The starting design is an 89-residue, three-helix minibinder that lies against a J domain-containing protein from the Bacteroidota/Chlorobiota group.

Target: MRYFSGISDINSLTLIYRRLAMLNHPDMGGNPEVMKRINIEYEELKSQLKGENKENSGYSINQEVFVNKSPARIIHIGEYIIIVQSTLTNRKAIFNKKSGICLSNPELKLSTKKHIRYAGR

Starting binder: QEEEEKEEIEEIGEMLSGEVSMAFKLFEESEDLDEEEDEELAEELEEMVMLFQMFKVAGEEEDFELVEILIIMLRKAIKRFFERFKKRR

Binder helix 1 sets F24, F27 and E28 against the target strand carrying K92 and I94. Helix 2 places E46 against target G78 to I81, while helix 3 rests on target M22, D27 and M28. All structures and binding effects are a prediction model's presumably reasonable guesses, not measurements. Each round mutates the parent, the best binder so far, which is retained unless a replacement is stated.

## Round 1

Binder E28 hydrogen-bonds to target S104 and the backbone of K92 and I94; binder I69 touches target M28. Through E28L+I69H, predicted affinity falls sharply. No reliable pose emerges. Leucine cannot reproduce glutamate's side-chain hydrogen bonds, a plausible cause, although I69H may contribute.

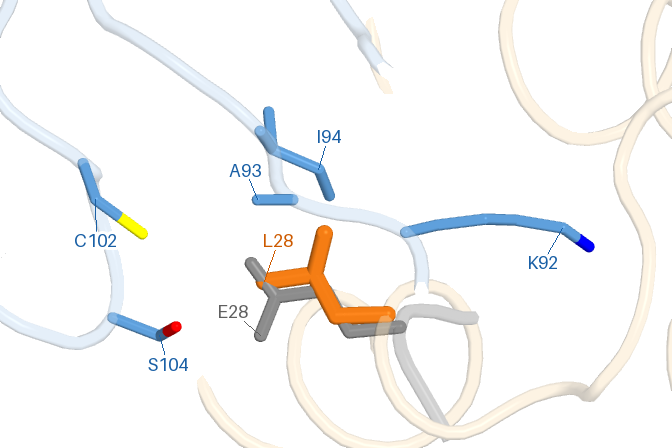
E28L overlaid on the parent's pose near target K92, I94 and S104, with the old side chain gray, the new orange and target residues blue. Each close-up shows one of several predicted models, with close polar atoms joined by dashes; the text goes by what most predictions agree on, which may be fewer bonds.

## Round 2

Binder loop residue S30 hydrogen-bonds to target K92 through backbone and side chain, while binder D32 has no lasting partner. When S30D+D32E is modeled, the complex is essentially unaffected. D30 keeps the backbone bond and E32 stays free, suggesting that the serine hydroxyl is dispensable.

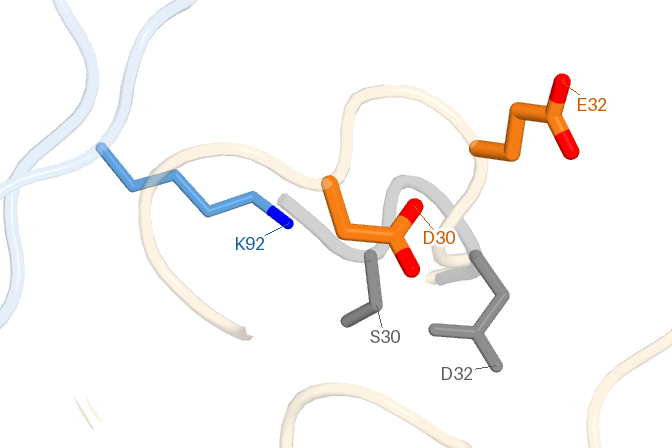
S30D+D32E with target K92.

## Round 3

Binder E2 makes no steady contact, and K76, in helix 3, lies against target D27. According to the prediction, E2D+K76E makes the binder better at holding the target, and it becomes the parent. The pose shifts, but neither new residue finds a steady partner, so direct contacts leave the gain unexplained.

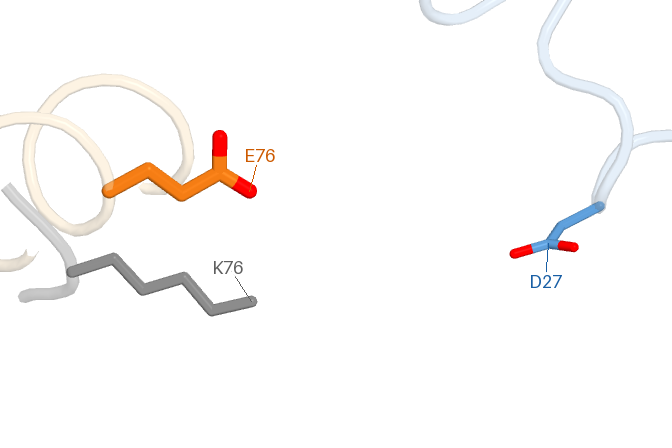
K76E with target D27.

## Round 4

S21, in binder helix 1, has no persistent contact. S21L pushes predicted binding upward and is kept. Leucine meets target S104, and the pose shifts again, bringing binder E47 onto target L15 and binder M73 onto target I16 and R19. The larger nonpolar side chain and the reseating probably both improve packing.

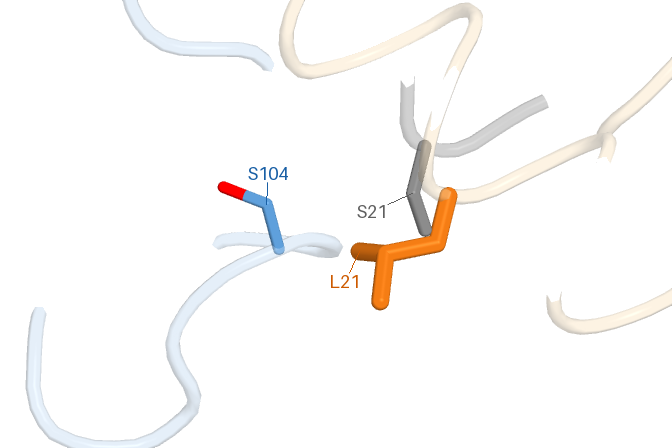
S21L with target S104.

## Round 5

Binder E28 still hydrogen-bonds to target K92, I94 and S104. The E28N change hurts predicted binding severely. The binder cannot be placed with confidence. Asparagine is shorter and uncharged, so this site appears to need glutamate's reach, charge or both.

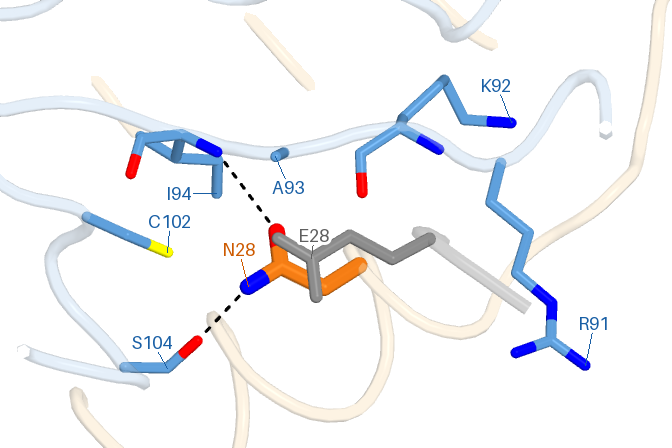
E28N with target K92, I94 and S104.

## Round 6

Binder S30 bonds to target K92, and binder E46 to the backbone of target E79, Y80 and I81. The S30T+E46D form is predicted to grip far less tightly. Yet D46 retains those bonds, and T30 reaches target K92 through its backbone. The contacts do not explain the loss, though branched threonine may strain the loop.

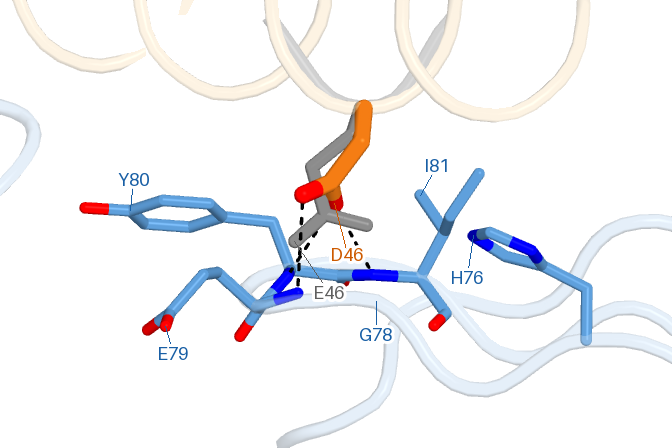
E46D with target H76 and G78 to I81.

## Round 7

Binder M50, in helix 2, nestles against target S12, L15 and Y80; binder I72, in helix 3, grazes target R19. With M50V+I72D, computed affinity falls steeply. No dependable pose remains. Valine may be too short to fill methionine's place, and aspartate may weaken the helix, but their effects cannot be separated.

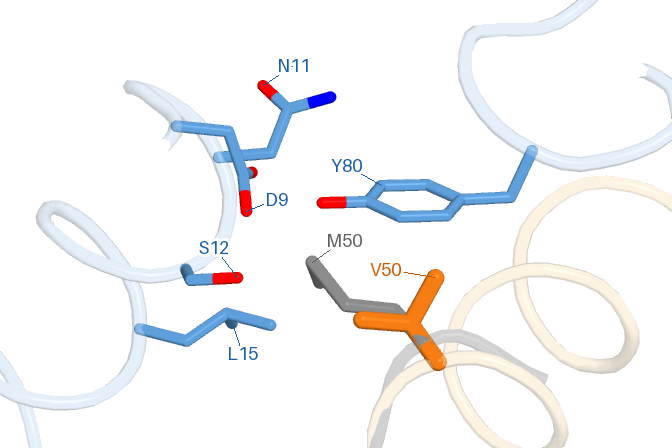
M50V overlaid on the parent's pose near target S12, L15 and Y80.

## Round 8

Binder F24 covers target I94 and L103, while binder S30 bonds to target K92. When F24I+S30V is modeled, the complex is destabilized. I24 keeps the same partners, V30 bonds through its backbone, and binder D38 gains a salt bridge to target K92. Reduced hydrophobic coverage or branching in the loop could be responsible.

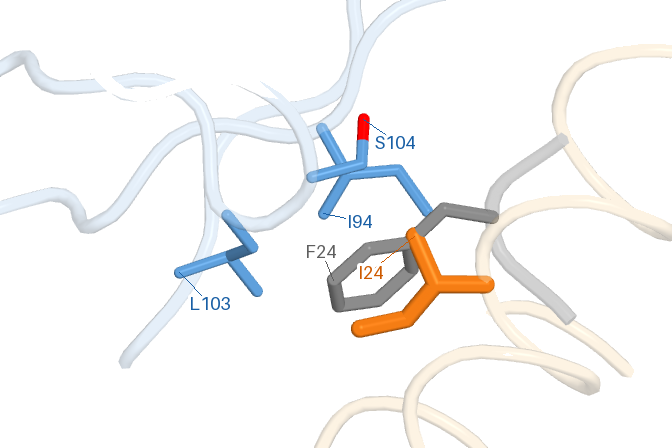
F24I with target I94, L103 and S104.

## Round 9

Binder L33 leans on target K92, binder L45 brushes target I81, I83 and I94, and binder M50 contacts target S12, L15 and Y80. According to the prediction, L33F+L45Y+M50S makes the binder much worse at holding the target. Its placement becomes uncertain. Serine probably forfeits methionine's packing, and the aromatic rings may add crowding.

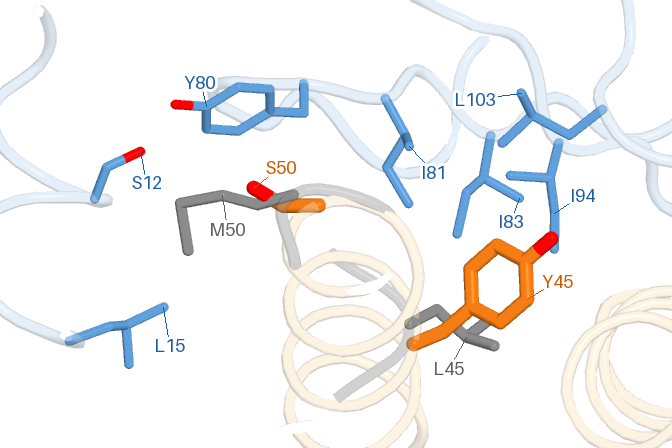
L45Y+M50S overlaid on the parent's pose near target L15, Y80, I81 and I94.

## Round 10

Binder F24 covers target I94 and L103, while binder E28 and E46 bond to the target backbone around I94 and Y80, respectively. F24L+E28R+E46Q pushes predicted binding far downward. No convincing complex forms. Both carboxylates, good acceptors for backbone amides, disappear along with an aromatic ring, and any of these losses could matter.

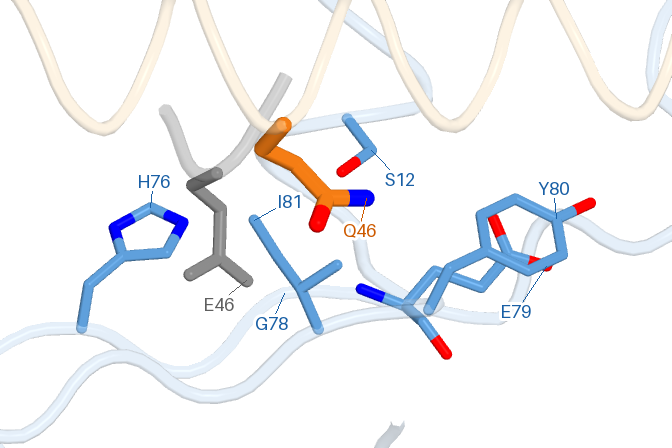
E46Q with target H76 and G78 to I81.

## Round 11

The hydroxyl of binder S30 bonds to target K92. The S30A change is roughly neutral for predicted binding. Alanine bonds to that lysine through its backbone, and binder D38 adds a salt bridge to it, which together may offset the missing hydroxyl.

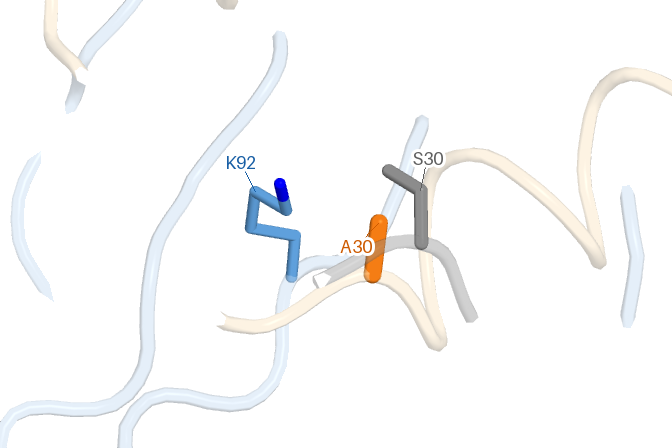
S30A with target K92.

## Round 12

E29, at the end of binder helix 1, forms a salt bridge with target R91. The E29Q form is expected to grip about as tightly as the parent. Glutamine only skims the arginine, suggesting that this charge pair contributes little.

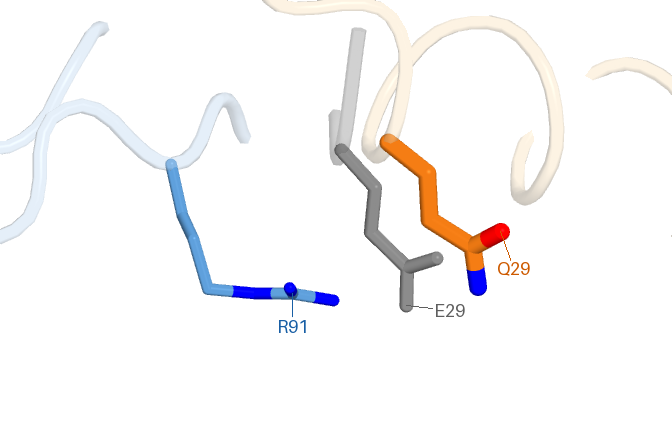
E29Q with target R91.

## Round 13

Binder E28 and E46 hold the target backbone around I94 and Y80, while binder E76 just reaches target R19. Through E28Y+E46Q+E76L, modeled affinity falls drastically. No trustworthy pose is found. Disrupted hydrogen bonding at position 28, perhaps also at 46, is a likely cause, though no mutation is isolated here.

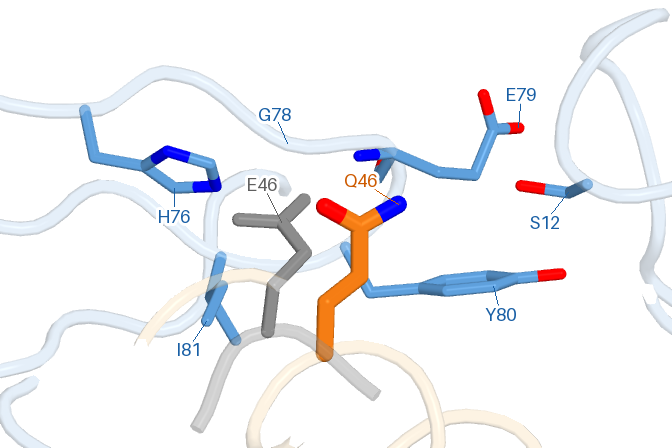
E46Q with target E79, Y80 and I81.

## Round 14

Binder I9 and E19, in helix 1, lack steady contacts; binder E39, in helix 2, hydrogen-bonds to target H76. When I9L+E19R+E39S is modeled, the complex is largely unaffected. None of the replacements engages the target consistently, so the bond to the histidine seems expendable.

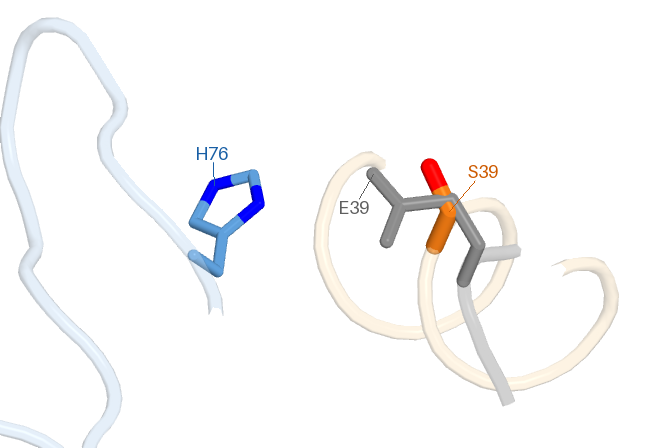
E39S with target H76.

## Round 15

In binder helix 2, D38 has no stable partner and M54 touches target I16. According to the prediction, D38F+M54H makes the binder better at holding the target, and both mutations are carried forward. F38 lies across target I75, H76 and I83, while H54 contacts target I7 and hydrogen-bonds to S12. Binder E46 trades packing on target E79 for a bond to the G78 backbone. Burial of hydrophobic strand surface and the new polar contacts may share the credit.

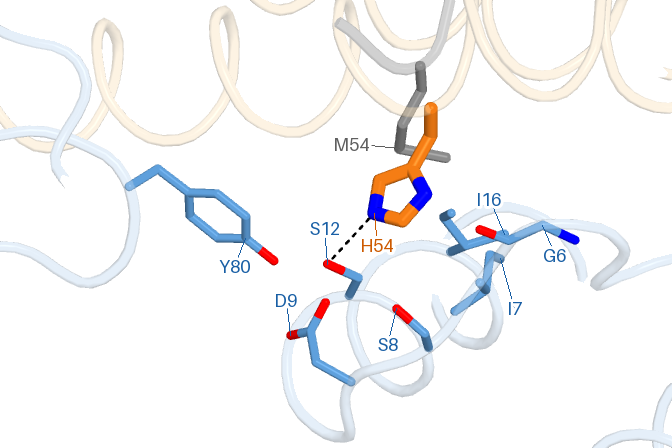
M54H with target I7, S12 and I16.

## Round 16

Binder loop residue D63 lightly touches target R2 and S5; in helix 3, E65 and I69 graze target R2 and L20, respectively. D63N+E65M+I69A pushes computed binding upward, giving a new parent. N63 hydrogen-bonds to target S5 and the R2 backbone, M65 settles among target Y3, L20, N24 and V34, and A69 meets target R19 and L20. Binder H54 also gains target I16. Methionine plausibly suits this largely nonpolar patch better than glutamate, and small alanine may let the helix approach, though individual contributions are unresolved.

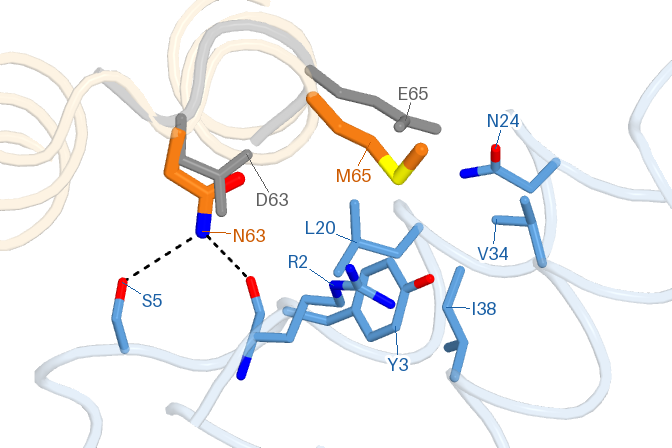
D63N+E65M with target R2, Y3, S5, L20 and V34, the old binder overlaid on the new pose.

## Round 17

Binder E46 bonds to the backbone of target E79 and Y80, and binder M50 rests on target S12 and Y80. The E46V+M50L change hurts predicted binding badly. The binder has no well-defined placement. Valine's side chain cannot accept hydrogen bonds, a likely explanation, but leucine may also fit poorly.

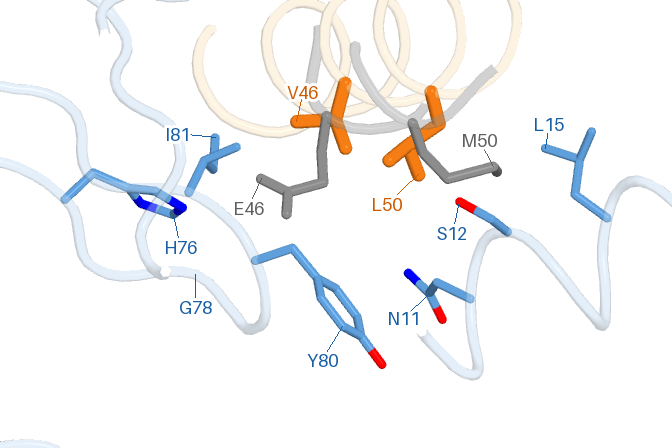
E46V+M50L with target S12, G78, Y80 and I81.

## Round 18

Binder E46 lies along target G78 to I81, bonding to the backbone. The E46D form is predicted to grip about as tightly as the parent. Aspartate preserves these contacts and adds a bond to the target I81 backbone, so a shorter carboxylate apparently suffices. The loss in round 6 may therefore reflect S30T, the combination or the earlier parent.

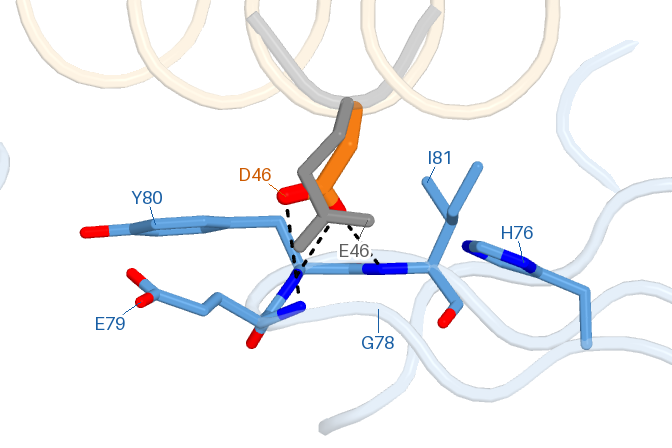
E46D with target G78, E79, Y80 and I81.

## Final design

The best design comes from round 16 and carries E2D+S21L+D38F+M54H+D63N+E65M+I69A+K76E. It is predicted to bind far better than the start, with a confidently modeled interface.

Final binder: QDEEEKEEIEEIGEMLSGEVLMAFKLFEESEDLDEEEFEELAEELEEMVMLFQHFKVAGEEENFMLVEALIIMLREAIKRFFERFKKRR

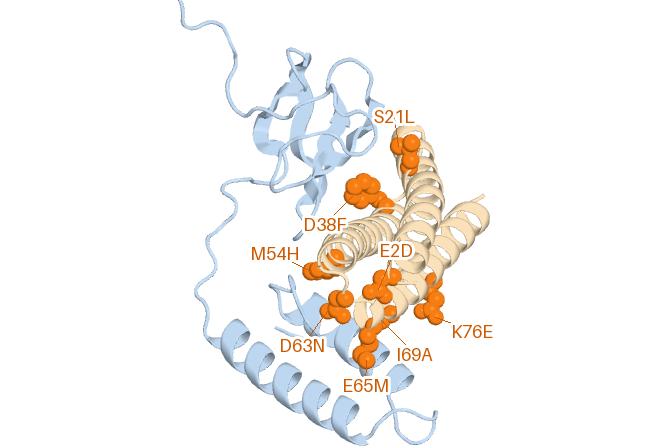
The final complex, with the target pale blue, the binder pale orange and side chains that differ from the start as orange spheres.

The predictions favor binder carboxylates facing target backbone: glutamate at 28 beside target I94, and glutamate or aspartate at 46 beside target E79 and Y80. Around these they favor nonpolar packing from binder L21, F24, F27, F38 and M50. Toward the target's N-terminal region, the preferred binder has polar H54 and N63, hydrophobic M65 and M73, small A69, and E76, which ultimately forms a salt bridge with target R19. Of the retained mutations, only S21L is tested alone.

The modeled interface tolerates losing the polar side-chain contacts of binder positions 29, 30 and 39. It argues most directly against replacing E28. With less certainty, because the evidence comes from combined mutations, it also disfavors removing the carboxylate at 46, replacing M50, shrinking F24 or placing a β-branched residue at 30.